# Reshaping a nanobody against a Termititenax hydrolase

The starting design is a nanobody that sits across the helices, loops and neighboring strands of a putative zinc-dependent hydrolase of the beta-lactamase fold from Termititenax.

Target, possibly a single domain: MLEIRYFGHSCFWVRSADGLRVLTDPYSDVLGYVLPRTEADIVLISHNHAMHNCLEAVGGCPAVIQSDGYRELNWVKIRGIPSYHDKERGTRHGGNTIFCWDMQAVRFCHLGDLGCLPDVDLLAQIGPVDVLFFPIGGGRTLTPAEAVELLRLIPYKYAVPMHYRTKYNPRPQFGLAEFMERQKDIIIPCPQNVLSLRRQDCKGAPKVVALTYLPVEGEK

Starting nanobody: QVQLQESGGGLVQAGGSLRLSCAASGRTDSIYIVGWFRQAPGKEREFVAAILWNGDYTKYVDSVKGRFTISRDNSKNTVYLEMNSLKPEDTAVYYCGAISINRDPYSSLNNMNYWGQGTQVTVSS

This is the structural model for those sequences.
Amino acid sequence: MLEIRYFGHSCFWVRSADGLRVLTDPYSDVLGYVLPRTEADIVLISHNHAMHNCLEAVGGCPAVIQSDGYRELNWVKIRGIPSYHDKERGTRHGGNTIFCWDMQAVRFCHLGDLGCLPDVDLLAQIGPVDVLFFPIGGGRTLTPAEAVELLRLIPYKYAVPMHYRTKYNPRPQFGLAEFMERQKDIIIPCPQNVLSLRRQDCKGAPKVVALTYLPVEGEK
Amino acid sequence: QVQLQESGGGLVQAGGSLRLSCAASGRTDSIYIVGWFRQAPGKEREFVAAILWNGDYTKYVDSVKGRFTISRDNSKNTVYLEMNSLKPEDTAVYYCGAISINRDPYSSLNNMNYWGQGTQVTVSS
Repeated sequence: MLEIRYFGHSCFWVRSADGLRVLTDPYSDVLGYVLPRTEADIVLISHNHAMHNCLEAVGGCPAVIQSDGYRELNWVKIRGIPSYHDKERGTRHGGNTIFCWDMQAVRFCHLGDLGCLPDVDLLAQIGPVDVLFFPIGGGRTLTPAEAVELLRLIPYKYAVPMHYRTKYNPRPQFGLAEFMERQKDIIIPCPQNVLSLRRQDCKGAPKVVALTYLPVEGEK
Repeated sequence: QVQLQESGGGLVQAGGSLRLSCAASGRTDSIYIVGWFRQAPGKEREFVAAILWNGDYTKYVDSVKGRFTISRDNSKNTVYLEMNSLKPEDTAVYYCGAISINRDPYSSLNNMNYWGQGTQVTVSS
């Protein structure tokens, strides 16, 4: 079974049955979340903040990938796709890399801080995915309304919202509730902070799954 | 499998119009994106336009914006390219390509899963 955990903000930890571990966007103590001490083999960084503080809690001597392009590590194919930051014609600024990678024949896509709906060129590069991590918080990222439209554009099997307002990150304009008002069929798995799946679970109707982030110490 | 067949090519005078058709058959329920491409003699194949199979999202290369329109009729499993204000530099073999919802290998507008055989468009002065 693949195991998917949400550590808050845009930070997901994905472990394969054979123990390979991918971590996305580890954050610093600038956020109110506390990133647990976490072992990873591969770290994917979609966008730009200084890596020095973000990697302090990360063990396991990971390979760190923060650029676009194709890469193959430990038989994992990883594709970084640059995304557009604004709605201006042709102005394509980095600051956000979309990552697609395969684990146990399951294709993951992490949209990072995607700021606007993908055009057809970007949709073709992303292609169909099995597990989609997508922002919903607005501001410089997709709004809840844009995120619902995004889910009509990208074929997926599991879509997991991220990057939304919480008491530990009050910066985003919108929280999970604003997205849930527009997206009726949201599943909260049990246990609420873990999604466990295999390749065969990526068949059938698509599902939107709200993973609960890890509790901060003292939260019950 | 998806099969693609282009039609509607021909000879036309500069300033004229032409409509290309790309008829899809086989597993058409697996189509995600359809694109038009062209290849002039001695040149590499270039992207012209693309459309989402089940939506209104389109993209055009800058040189054809305002002159070419891509559209679809899913009741006929067909994608069209309406070409207006044609110029001699539009002369090429036009190909239709498709990306499938089956994801292997990674795709892009420059790496379609299926291709048609092409139709010749010739624009005379």

Numbering runs sequentially along each chain. All structures and binding outcomes are computed estimates, untested by experiment.

In CDR1, binder Y32 and I33 cover a largely nonpolar target patch including V120, L123, A124, P128 and P155. In CDR2, binder K59 forms a salt bridge with target D119. In CDR3, binder Y106 lies against target R79, C100 and R107. Each variant is compared with the working design, the best so far.

## Y32D and I33K

What happens when these two CDR1 residues become charged?

Result: The variant scores far below the working design and is dropped. Originally, binder Y32 rests against target L123, G127, P128 and P155 and hydrogen-bonds to the L153 backbone, while binder I33 touches target V120, L123 and A124. The variant cannot be placed reliably, so its contacts are unknown. Burying charges against this nonpolar surface is probably costly, though neither mutation is tested alone.

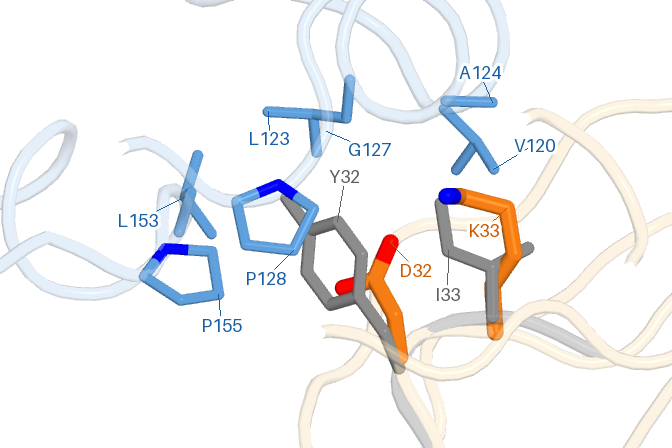
Y32D and I33K overlaid on the earlier pose near target V120, L123, P128 and L153, with old side chains gray, new ones orange and target residues blue. Each close-up shows one of several predicted models, with close polar atoms joined by dashes; a bond that most other predictions lack is treated as absent in the text.

## P105F and Y106R

How does CDR3 fare with phenylalanine at 105 and arginine at 106?

Result: This variant scores far above the starting design and becomes the working design. Binder P105 makes no lasting contact, whereas F105 lies across target strand residues Y70, K77, I78, R79, C100, W101, D102 and R107, with a backbone hydrogen bond to R79. It takes over the surface that binder Y106 covered, and R106 meets target Y70 instead. Binder N102 gains a backbone hydrogen bond to target R107, while K59 loses its salt bridge.

An aromatic ring plausibly suits this site, since lysine and arginine offer long nonpolar stems as well as charge. The gain, however, belongs to the pair.

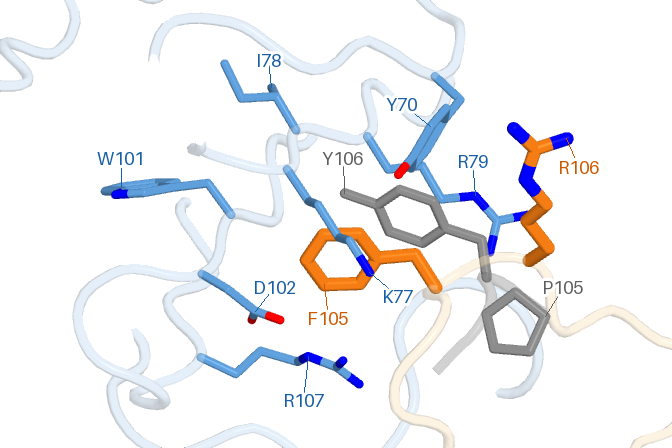
P105F and Y106R near target Y70, K77, R79, W101 and R107, with the old binder overlaid on the new pose.

## R103Y

Can tyrosine replace this CDR3 arginine?

Result: The variant scores below the working design, so arginine stays. The backbone of binder R103 hydrogen-bonds to target R107, which Y103 only grazes. Since any of these side chains leaves the same backbone available, the loss suggests a shift in the loop.

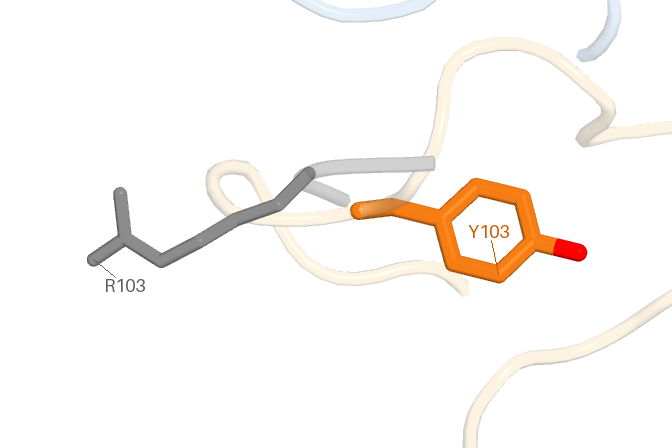
R103Y, with the old binder overlaid on the new pose and no target residue near enough to draw.

## R103W

What about a larger ring at the same position?

Result: Tryptophan also scores below the working design and is set aside. Binder W103 leans on target G127, but the backbone hydrogen bonds from binder 102 and 103 to target R107 disappear. The new contact apparently does not compensate.

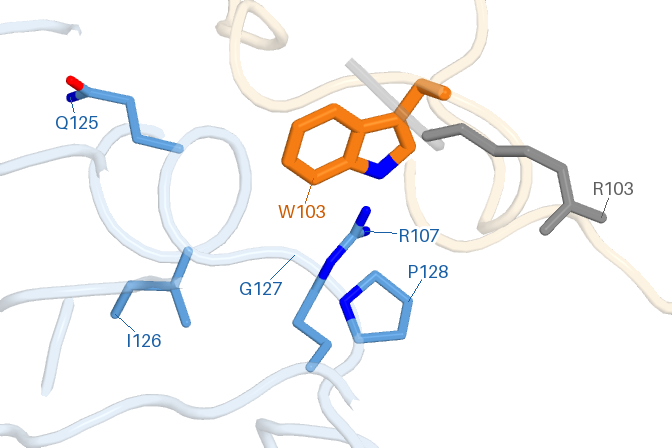
R103W near target R107, Q125, G127 and P128.

## L52F and F105L

What follows from adding a ring in CDR2 while removing one from CDR3?

Result: The pair scores far below the working design and is discarded. Binder F52 touches target L123 and L153, just as leucine does. Binder L105 keeps much of the strand site but misses target W101 and D102. Binder Y32 switches its hydrogen bond from the backbone of target L153 to that of L123, Y57 gains contact with target L123, and N102 loses its hydrogen bond. Crowding at 52 and reduced coverage at 105 could both contribute.

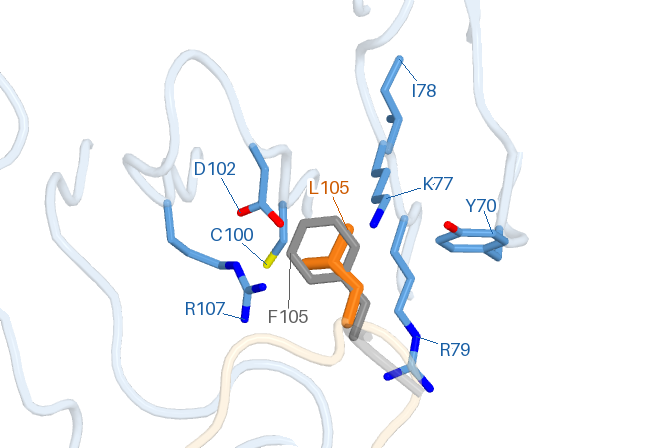
F105L near target Y70, K77, R79, C100 and R107.

## S107L and S108E

Can two CDR3 serines give way to leucine and glutamate?

Result: The variant scores far below the working design, and both serines remain. Binder S107 makes a backbone hydrogen bond to target R79, whereas L107 only brushes R79, A124 and Q125. Binder S108 lightly touches target A124 and Q125, but E108 finds no regular partner. Binder K59, N102 and R106 lose interactions too, suggesting that the larger side chains together unsettle the fit.

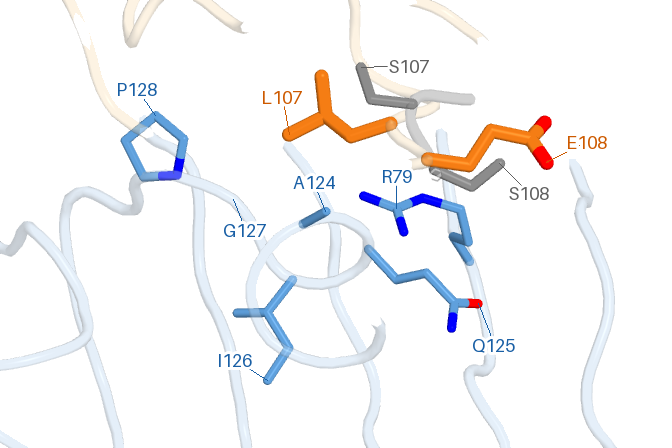
S107L and S108E near target R79, A124 and Q125.

## R106M and L109I

How do methionine and isoleucine perform at these CDR3 positions?

Result: Together they score below the working design and are not kept. Binder M106 retains target Y70 and adds R79, while I109 keeps target V120 and D121 but loses A124. Binder R103 gains contact with target P128, and N102 loses its hydrogen bond. Isoleucine branches nearer the backbone and may fit the helix less well, but the loss of arginine could matter too.

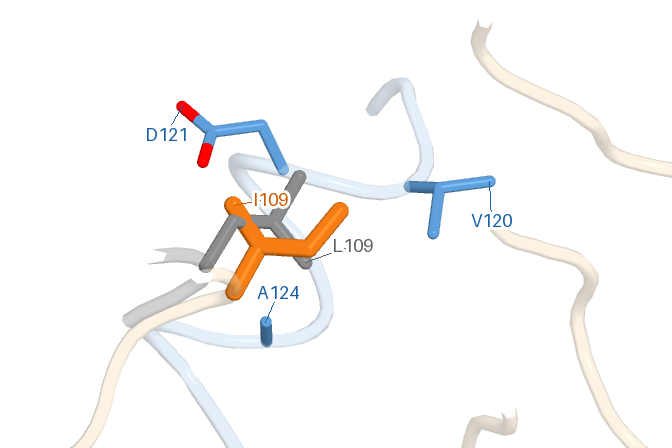
L109I near target V120, D121 and A124.

## I101L

Does moving a side-chain branch matter at CDR3 position 101?

Result: Leucine scores above the working design and is carried forward. Binder I101 touches target P128, while L101 reaches both P128 and P155. Its shape seems better suited to these nonpolar rings. Binder Y57 also gains contacts with target P118 and D119, including a hydrogen bond to the P118 backbone. Binder Y32 loses target P128, and N102 loses its hydrogen bond, which therefore appears dispensable.

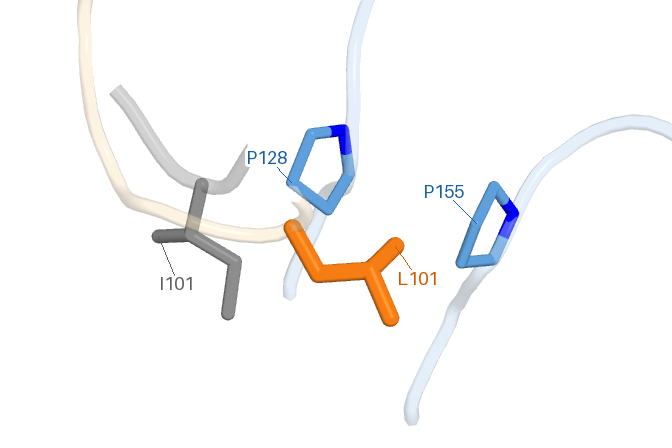
I101L beside target P128 and P155.

## D29E

What does a longer acidic side chain do in CDR1?

Result: The variant scores about level with the working design, which stays unchanged. Neither D29 nor E29 of the binder consistently meets the target, which fits the neutral outcome.

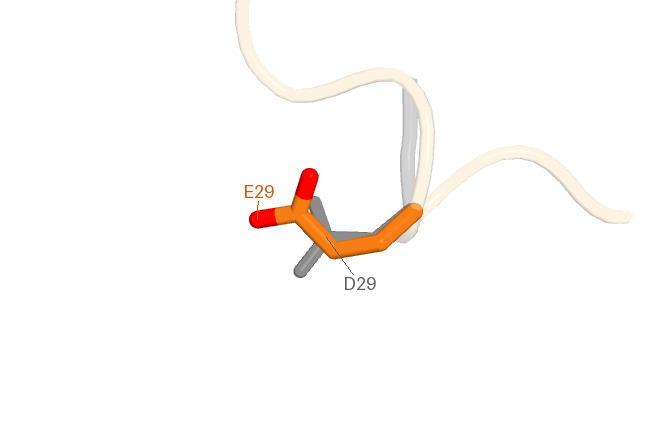
D29E, with no target residue close enough to show.

## R103W with L101 in place

How does tryptophan fare in the updated loop?

Result: It again scores below the working design and is dropped. Here binder R103 has a salt bridge with target D130 as well as its backbone hydrogen bond to R107, although it also approaches the like-charged R199. Binder W103 loses both bonds and just skims target R107. Those losses probably outweigh any relief from repulsion and the renewed contact between binder Y32 and target P128.

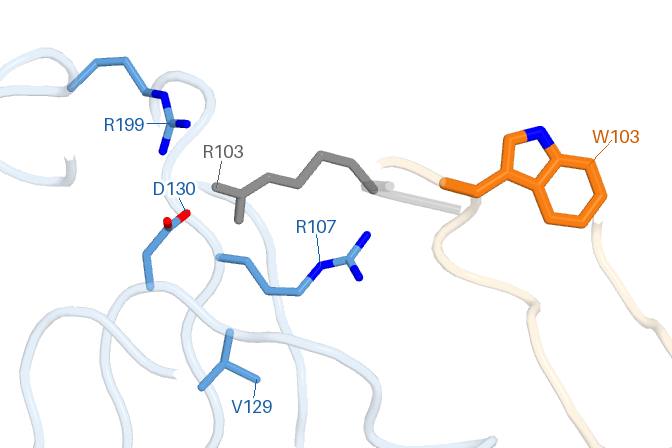
R103W near target R107, V129, D130 and R199.

## N110S

Does a smaller polar residue matter at CDR3 position 110?

Result: Serine scores much the same as asparagine, and N110 is retained. Neither binder residue engages the target persistently, so there is little interface to alter.

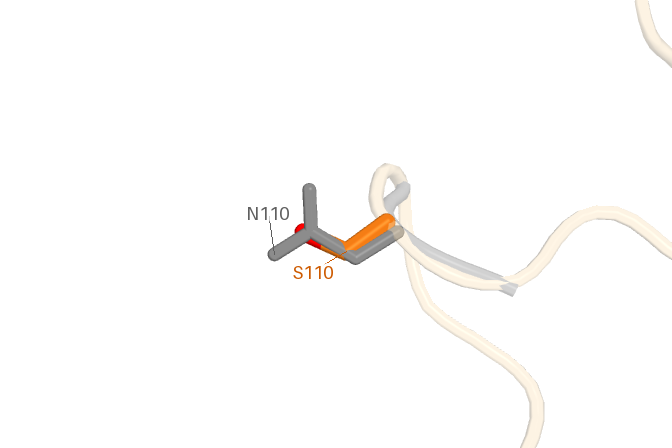
N110S, with no target residue within drawing range.

## F105L

What does leucine at 105 do on its own?

Result: This variant scores below the working design, so F105 stays. Binder L105 preserves the backbone hydrogen bond to target R79 and picks up I78, but again loses W101 and D102. Binder L109 also loses target V120. This isolated comparison favors phenylalanine, probably because its broad ring spans more of the strand site.

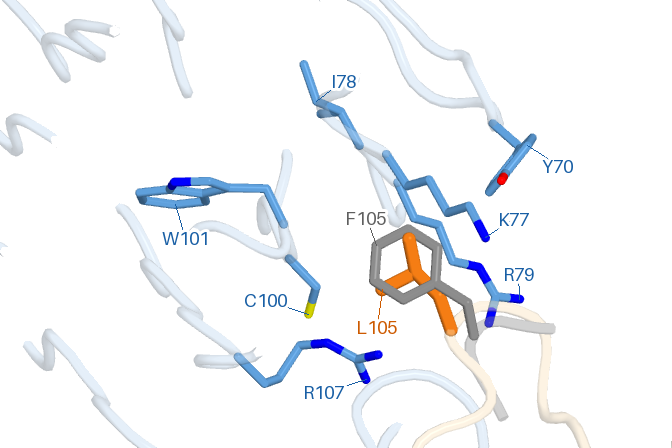
F105L near target Y70, R79, C100, W101 and R107.

## R103Y and N113D

How does tyrosine at 103 fare alongside aspartate later in CDR3?

Result: The combination scores below the working design and is left behind. Binder Y103 hydrogen-bonds to target R107 and the I126 backbone and lies along I126, G127 and P128, while binder Y32 regains P128. However, the backbone hydrogen bond from 103 and the salt bridge to target D130 are gone, and the new contacts may not replace them. Binder 113 stays clear of the target as either residue, though an indirect effect is possible.

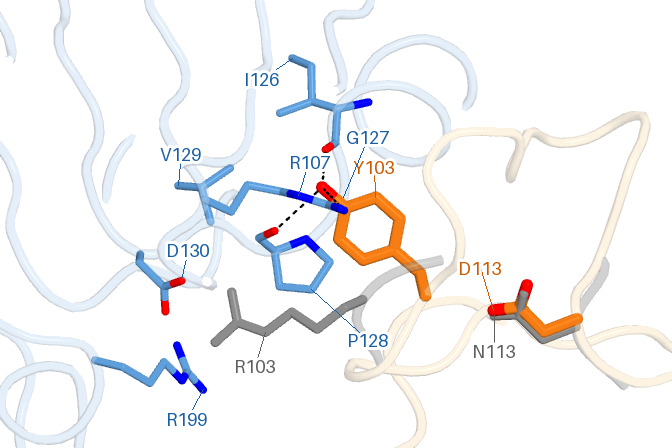
R103Y and N113D, with target R107, I126, P128, D130 and R199 shown.

## L101M

Can an unbranched nonpolar side chain serve at 101?

Result: Methionine scores roughly even with leucine, and the working design keeps L101. Both binder residues reach target P128 and P155, which likely explains the tie. Binder Y32 regains target P128 without evident benefit.

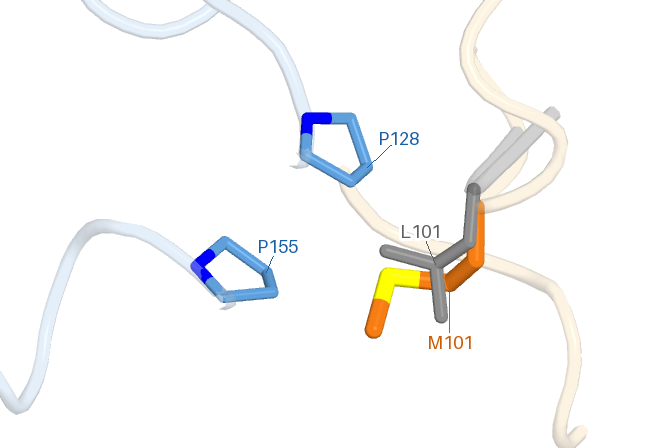
L101M beside target P128 and P155.

## The final design

The best design carries I101L, P105F and Y106R. It scores far above the start, and its interface is predicted with confidence.

Final nanobody: QVQLQESGGGLVQAGGSLRLSCAASGRTDSIYIVGWFRQAPGKEREFVAAILWNGDYTKYVDSVKGRFTISRDNSKNTVYLEMNSLKPEDTAVYYCGAISLNRDFRSSLNNMNYWGQGTQVTVSS

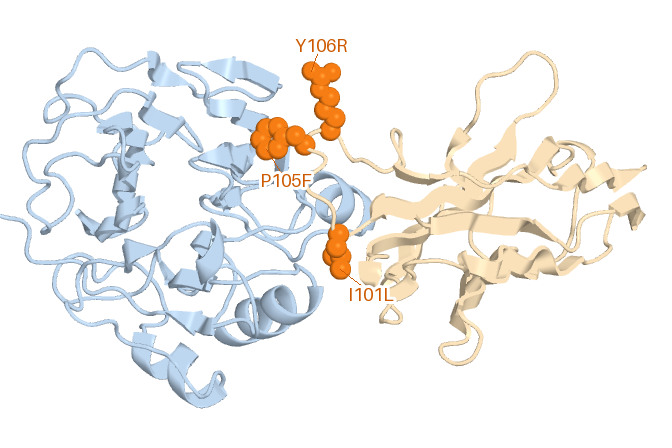
The final complex, with the target pale blue, the binder pale orange and side chains that differ from the start as orange spheres.

## What this target wants

The predictions favor nonpolar coverage of two neighboring surfaces. On the target strands around R79, C100 and W101, binder 105 does better with phenylalanine than leucine, with R106 alongside against target Y70. On the target helices and loops, binder Y32, I33, L52, Y57 and L109 cover the patch around V120, L123, A124 and L153. Binder 101 does best with leucine or methionine, which reach both target P128 and P155.

Polar interactions border these surfaces. The models favor arginine at binder 103, bonded to target R107 and D130. In the final design, binder S107 hydrogen-bonds through its backbone to target R79, and K59 again pairs with target D119.

The predictions argue against aromatic residues at binder 103 and against the paired mutations that charge 32 and 33, enlarge 107 and 108, combine F52 with L105, or combine M106 with I109. Conservative mutations at binder 29 and 110, off the interface, make little predicted difference.